Target, glutathione peroxidase from a Gammaproteobacteria bacterium: MEPNIYSINFQDSKEAEKNLEEYKGKYILIVNVASKCGLTPQYKGLKQIQDSYEKDLQVIGFPCNQFMGQEPGTDEEIQTFCKTKYDVNFPVMKKIEVNGSNTHPLYEYLKSEKTGILTEAIKWNFTKFLVDRDGNVIKRYSPQTEPSEIEEELKDIIE

Starting binder, a 119-residue nanobody: QVQLVESGGGLVQAGGSLRLSCAASGITISRLALGWYRQAPGKERELVAGIAPGGGNPYYADSVKGRFTISRDNAKNTVYLQMNSLKPEDTAVYYCAALDPDNDNRRYWGQGTQVTVSS

Co-folded model of the target and the binder:
């Protein structure tokens, strides 16, 4: 059996080991993020989703510098940016790679054929994956899909 | 072979305007992320303006917001940077860049064009 999404380890911004086990039973919205992107204002809508579904869903951000170098800062600078500019209230993890030979195992999993989602490279900042309460990846959202559109869908999925 | 060729740089008085062009060949820009970077002597290269694949609002660095406009013309396979209200601090070599998200985020760079803003 292939490992499930909950067994995949990653690091928080202080390099502590984490995984998604603590969110089992919740939906999880996984987003690769950047601070210097025209889509960076989506942090506001992601915060809104987290506020609306604090008991049923966890938003998690993974900073990535692979898209035109739009996340060049240190993990500490990224945390400061998220807090001060957007008052982000969900975890933003250690910066990772999402494409190429050094792709983080979580993103190898999210992109794999084993999830039933189309196996495509991550196209840009703010690509989103929705994971259901049992750990199944059920939806992939394009960078251009606004968090408000996702929130409308979540009303049908969660409620 | 993919090539990005910048033009339109030069010497300009403070307060003036320039329009940079970046002609692409060997690749179609319509699906690419596109950007303009600049590098002043002794400084790190910085992203000035960018367009995501598939569109959306452009990104601008705070130092140029309201003065610079990035655009593209898919029919001419060309990216532009309109630079208005130029300041001596804008003096740099300007580079056009493209990123292909469908080809493992392969990045292409132009050779650069010098912009010099005199007081």

The site consisted mostly of target loops, including K36–G38, Q66–Q70, N99–G100, A121–W124 and P143–Q144, together with the helical residue L39. Numbering ran sequentially along each chain, without an antibody scheme. All structures and effects on binding described here were predicted by a model, and none was measured in a laboratory.

In the starting design, binder A33, Y37, L99 and R107 surrounded target M68, with Y37 hydrogen-bonding to its backbone. Binder A33, A52 and P53 lay against target W124, binder Y59 covered target K36 and C37, and binder D102 formed a salt bridge with target K123. Each round made substitutions in the best design so far, initially this starting sequence, and was compared with it.

Round 1 introduced G56F and A97I, which together were predicted to enhance affinity greatly. In CDR2, G56 had made no stable contact, whereas F56 rested against target L39, P143 and Q144. In CDR3, A97 had only grazed target M68, and I97 packed against it. Binder N57 also gained contact with target G38 and L39, while binder A33 lost M68. Both larger side chains plausibly buried nonpolar surface that had been left uncovered, although this round could not divide the credit. Both were carried forward.

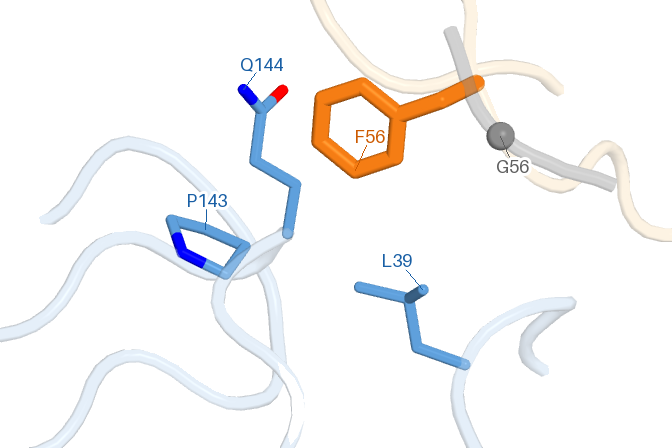
G56F is shown beside target L39, P143 and Q144, with the old side chain in gray, the new one in orange and target residues in blue. Here and below, any dashes link polar atoms that lie close in one sampled model; a bond that most other predictions lack is treated as absent in the text.

Once N57Y was introduced in round 2, predicted binding became weaker. The CDR2 asparagine had touched target G38 and L39, but tyrosine kept only L39. Neighboring F56 lost target L39 and P143, while binder N105 picked up target N99. The substitution seemed to have disturbed the seating of the adjacent phenylalanine, and it was discarded.

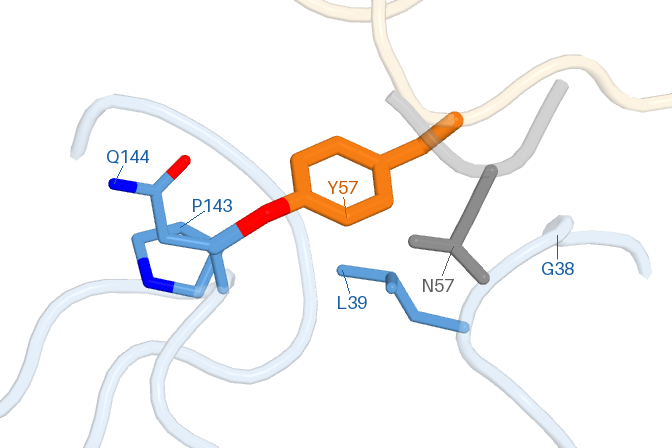
N57Y is shown with target G38, L39, P143 and Q144.

Round 3 tested G35T, A52K and D102S, and predicted binding was far worse than for the best design so far. Previously, G35 in CDR1 had lain at the edge of target M68, A52 in CDR2 had touched target W124, and D102 in CDR3 had paired with target K123. The variant had no reliable placement on the target, so its contacts could not be assessed. Crowding near W124 and loss of the salt bridge were both possible causes. None of the substitutions was kept.

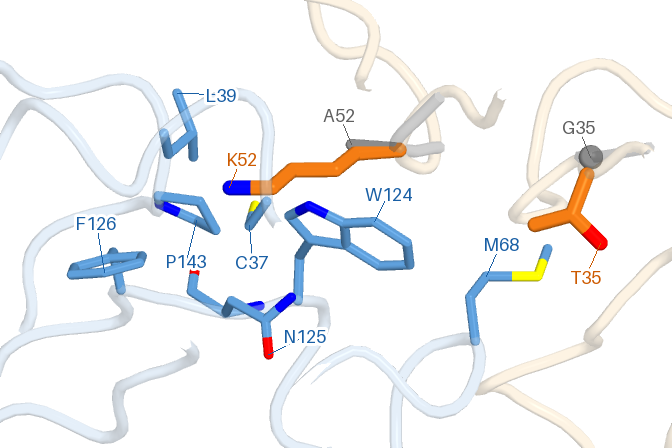
A52K and G35T are shown on the earlier design's pose, near target C37, L39, M68 and W124.

In round 4, P53Y, I97V and L99A were predicted to reduce affinity sharply. Binder P53 had rested on target W124, I97 on M68, and L99 on F67 and M68. The model could not settle on a bound arrangement. Shortening both CDR3 side chains may have uncovered M68, and replacing the rigid proline may have reshaped CDR2, but these effects were inseparable. The variant was dropped.

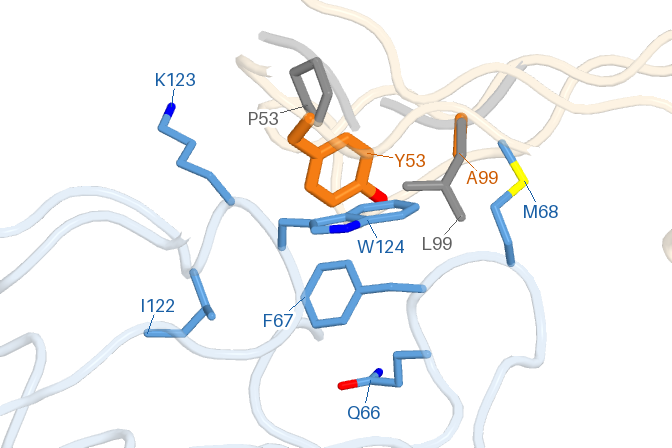
P53Y and L99A are shown on the earlier design's pose, near target F67, M68, K123 and W124.

With A52I and P101Y in round 5, the nanobody became a much weaker binder in the prediction. A52 had contacted target W124, and P101 in CDR3 had lain along target K123. No dependable complex emerged. Both substitutions put larger side chains where compact ones already reached the target, so crowding was a reasonable but unconfirmed explanation. Neither was retained.

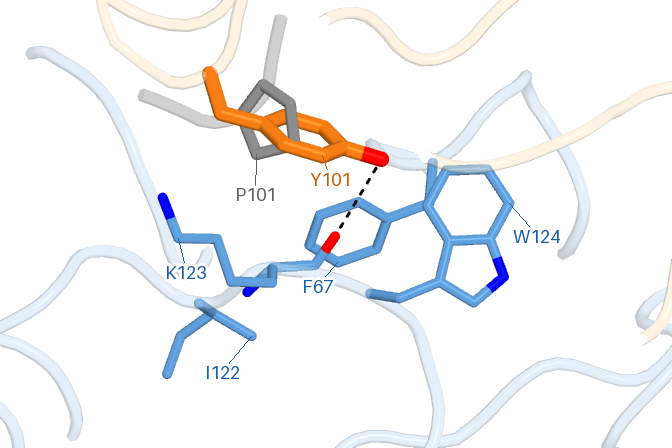
P101Y is shown with target F67, I122, K123 and W124.

Round 6 combined P58A and D102Y, and modelled binding fell far below that of the best design so far. P58 in CDR2 had only brushed target G38, whereas D102 had supplied the negative charge opposite target K123. The variant's position on the target was uncertain. Tyrosine cannot preserve that salt bridge, which made D102Y the more obvious suspect, though it was not tested alone. The pair was rejected.

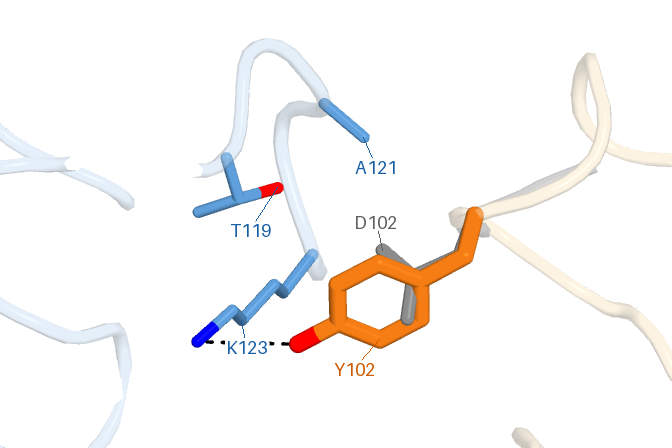
D102Y is shown with target T119, A121 and K123.

In round 7, L99N was predicted to enhance affinity. The CDR3 leucine had packed against target F67 and M68. Asparagine gave up F67 but stayed against M68 and formed a hydrogen bond to its backbone. Binder A33 regained target M68, binder N105 reached target Q66, and binder R107 hydrogen-bonded to the backbone of target N65. Loops often leave backbone polar groups exposed, and an amide that could pair with one apparently suited this position better than a purely nonpolar side chain. L99N was carried forward.

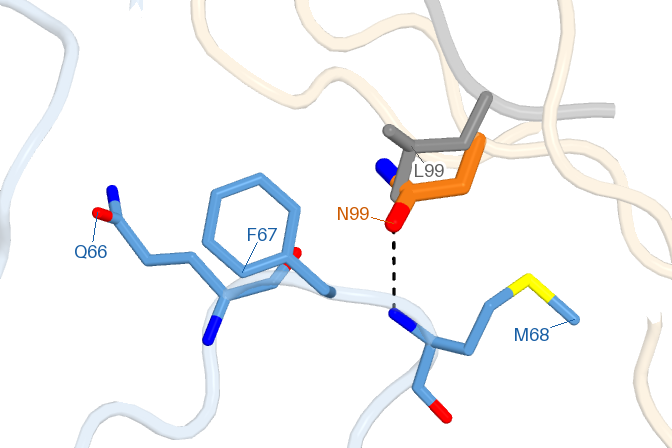
L99N is shown with target Q66, F67 and M68.

After N57E and R107M were introduced in round 8, predicted binding was neither appreciably tighter nor weaker. E57 kept the asparagine's contact with target G38 but lost L39. In CDR3, M107 exchanged the arginine's hydrogen bond to the target N65 backbone for packing against M68, and binder P101 gained target F67. These gains and losses may have balanced. The best design so far was unchanged.

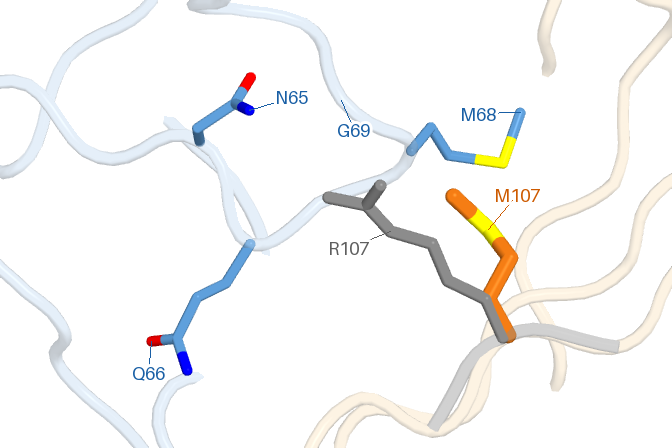
R107M is shown with target N65, Q66, M68 and G69.

Round 9 tested N57E, I97A and N103D, with a far worse predicted result than the best design so far. E57 again touched target G38 without L39, and A97 hardly reached the M68 side chain that isoleucine had covered. Position 103 in CDR3 made no lasting contact as either residue. Binder N99 lost both its packing and its hydrogen bond at target M68, and binder D104 left target G100. A new hydrogen bond from the binder P53 backbone to target Q144 evidently did not compensate. The variant was discarded.

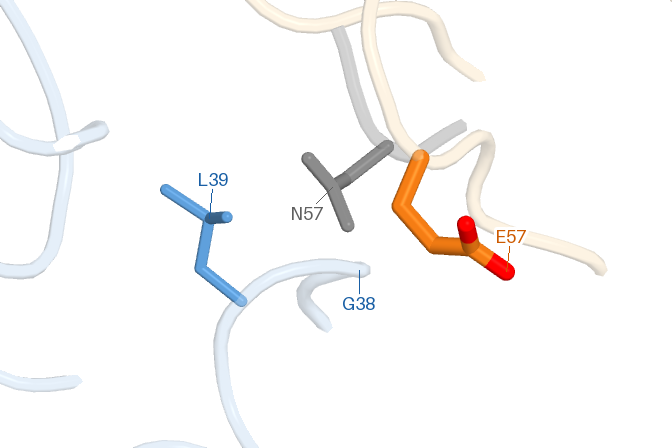
N57E is shown with target G38 and L39.

In round 10, N57E and N103D were predicted to reduce affinity. E57 lost the asparagine's contact with target L39 while keeping G38, and D103 remained clear of the target. This variant differed from that of round 9 only in retaining I97, and its decline was smaller, which indicated that the isoleucine mattered. Neither substitution was kept.

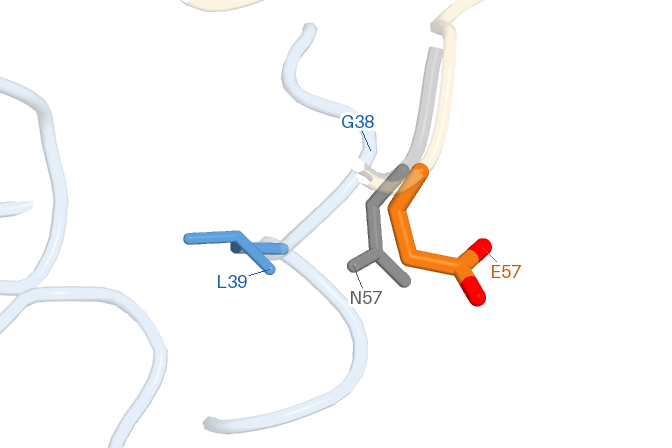
N57E is shown against target G38 and L39.

Once N57E and I97A were introduced in round 11, the binder was expected to bind much more weakly. E57 touched only target G38, and A97 had no stable target contact. Although binder Y37 gained packing on target M68, binder N99 again lost its hydrogen bond to the M68 backbone. Binder F56 also lost contact with target W124, and binder D104 with target G100. The repeated pattern suggested that I97 both covered M68 and helped hold the nearby asparagine in position. The variant was dropped.

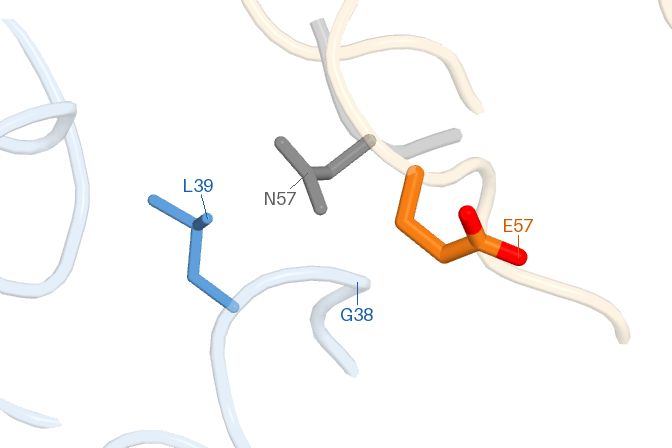
N57E is shown next to target G38 and L39.

Round 12 combined I51Y, Y59D and P101E, and computed binding was far worse than for the best design so far. In CDR2, I51 had been marginal to target W124 and Y59 had covered K36 and C37, while P101 in CDR3 had touched K123. No trustworthy bound structure was obtained. Acidic residues near target lysines might look complementary, but these would have sacrificed an aromatic surface and a proline's rigidity. The responsible substitution could not be identified, and none was retained.

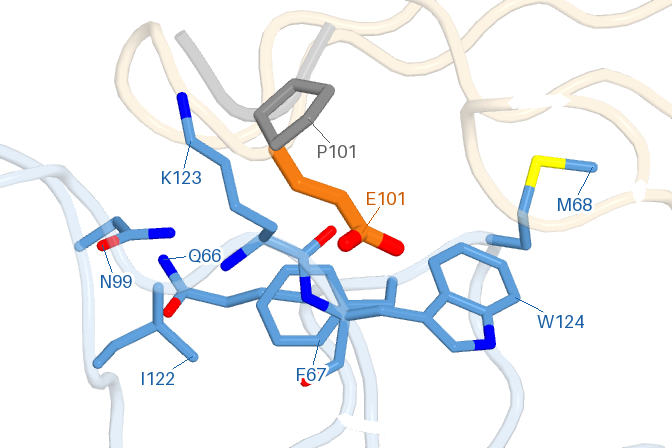
P101E is shown on the earlier design's pose, near target F67, I122, K123 and W124.

In round 13, F56G and N99M were predicted to be strongly affinity-reducing. Glycine lost all of the phenylalanine's packing against target L39, W124, P143 and Q144. M99 touched target F67, M68 and W124, but could not reproduce the asparagine's hydrogen bond to the M68 backbone. Binder N57 also lost target L39, and binder R107 lost its bond to target N65. The broader nonpolar contact at position 99 apparently could not offset these combined losses, and the pair was rejected.

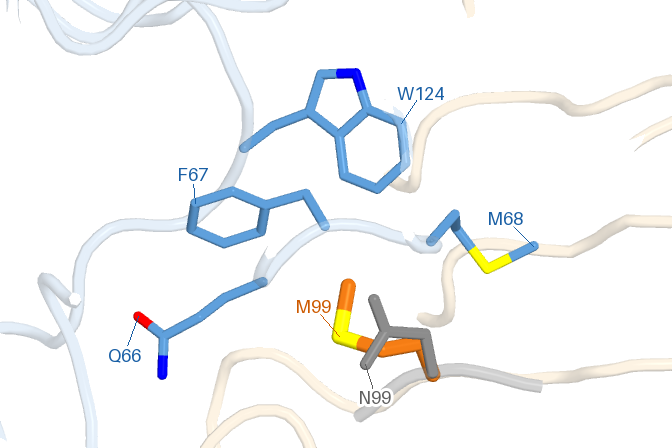
N99M is shown with target Q66, F67, M68 and W124.

With Y59Q, P101F and D102W in round 14, predicted binding became much weaker. The original residues had covered target K36 and C37 through Y59, and held target K123 through P101 and D102. The model gave no convincing placement for the variant. As in rounds 3 and 6, removal of the aspartate accompanied a large decline, though always alongside other substitutions. The variant was discarded.

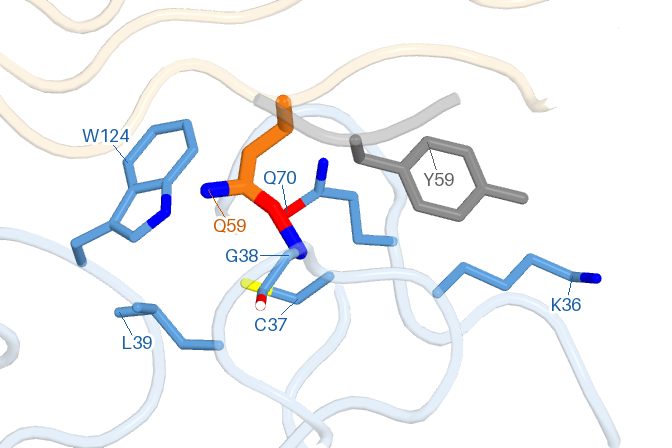
Y59Q is shown with target K36, C37, G38 and Q70.

Round 15 tested A52I and D104L, which gave far worse predicted binding than the best design so far. I52 extended the alanine's contact with target W124 to L39 and Q144, but binder F56 lost L39 and W124, suggesting competition for the same space. In CDR3, L104 lost the aspartate's contact with target G100. Binder A33 left target M68, while binder L47 gained M68, binder N99 gained W124, and the binder P53 backbone hydrogen-bonded to Q144. The new contacts therefore accompanied a poorer overall fit, and neither substitution was kept.

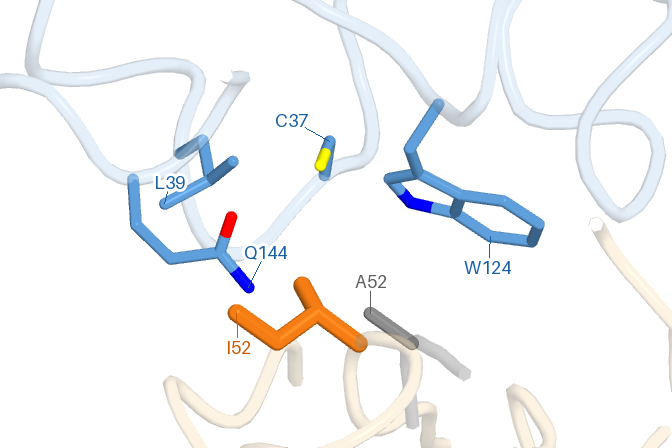
A52I is shown with target C37, L39, W124 and Q144.

In round 16, N57E alone was predicted to reduce affinity. Glutamate touched target G38 and L39 as asparagine had, but binder F56 lost target P143, a small change that only partly explained the result. The similar decline in round 10 implied that N103D had mattered little, while the unchanged result in round 8 implied that R107M had offset the cost of N57E. The substitution was not retained.

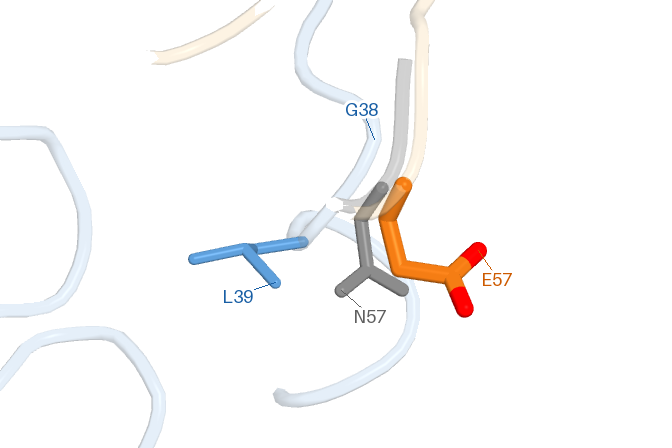
N57E is shown alongside target G38 and L39.

Once N57E, P58A and R107M were introduced in round 17, the nanobody became a tighter binder in the prediction. E57 kept the packing on target G38 and L39 and added hydrogen bonds to the G38 backbone and to W124. A58, like the proline, only skimmed G38. M107 packed against target M68 in place of the arginine's bond to N65. Binder P101 gained target F67, and binder F56 lost target L39. Only P58A distinguished this variant from that of round 8, so removing the proline probably let CDR2 adjust and bring the glutamate to its hydrogen-bond partners. All three substitutions were carried forward.

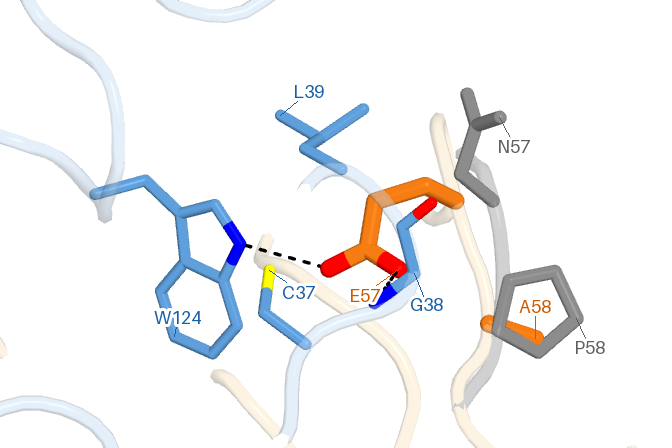
N57E and P58A are shown with target C37, G38, L39 and W124.

Round 18 combined F56I, E57N and I97A, and predicted binding was far worse than for the best design so far. Despite being hydrophobic, I56 maintained none of the phenylalanine's contacts with target W124, P143 and Q144. N57 still packed against target G38 and L39 but lacked the glutamate's hydrogen bonds, and A97 scarcely reached target M68. Binder N99 once more lost its bond to the M68 backbone, and binder P101 lost target F67, although binder Y37 gained packing on M68. Both CDR2 and CDR3 thus appeared to have loosened, and the variant was rejected.

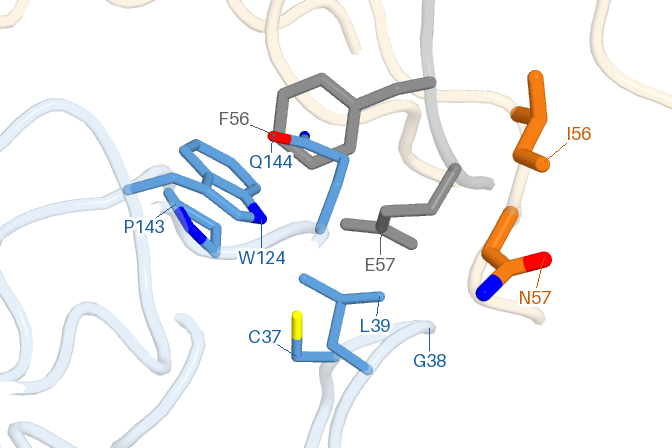
E57N and F56I are shown with target G38, L39, W124, P143 and Q144.

The best design overall came from round 17 and carried G56F, N57E, P58A, A97I, L99N and R107M. It had a confidently modelled interface and was predicted to bind far better than the starting design.

Final binder: QVQLVESGGGLVQAGGSLRLSCAASGITISRLALGWYRQAPGKERELVAGIAPGGFEAYYADSVKGRFTISRDNAKNTVYLQMNSLKPEDTAVYYCIANDPDNDNRMYWGQGTQVTVSS

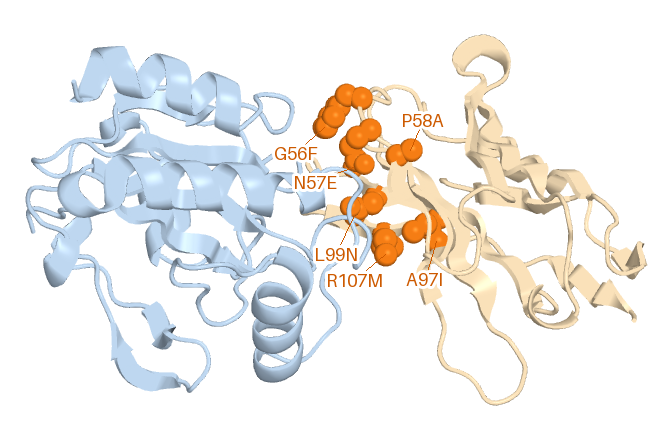
The final complex is shown with the target in pale blue, the binder in pale orange and the side chains that differ from the start as orange spheres.

Overall, the predictions favored a binder that gripped two target residues, M68 and W124. Around M68, they favored nonpolar packing from binder I97 and M107, supported by A33, with binder Y37 and N99 hydrogen-bonding to the target backbone. Around W124, they favored an aromatic side chain at binder position 56, reaching target P143 and Q144, with compact A52 and P53 nearby. Glutamate at binder position 57 linked target G38 and W124, but was part of a predicted gain only when accompanied by A58 and M107.

The predictions also favored retaining binder Y59 over target K36 and C37, and binder P101 and the acidic D102 against target K123, although that evidence came entirely from combined substitutions. The changes to avoid were shortening I97, placing tyrosine at position 57 or glutamate there on its own, and, less certainly, removing the ring at position 56 or enlarging position 52 or 101.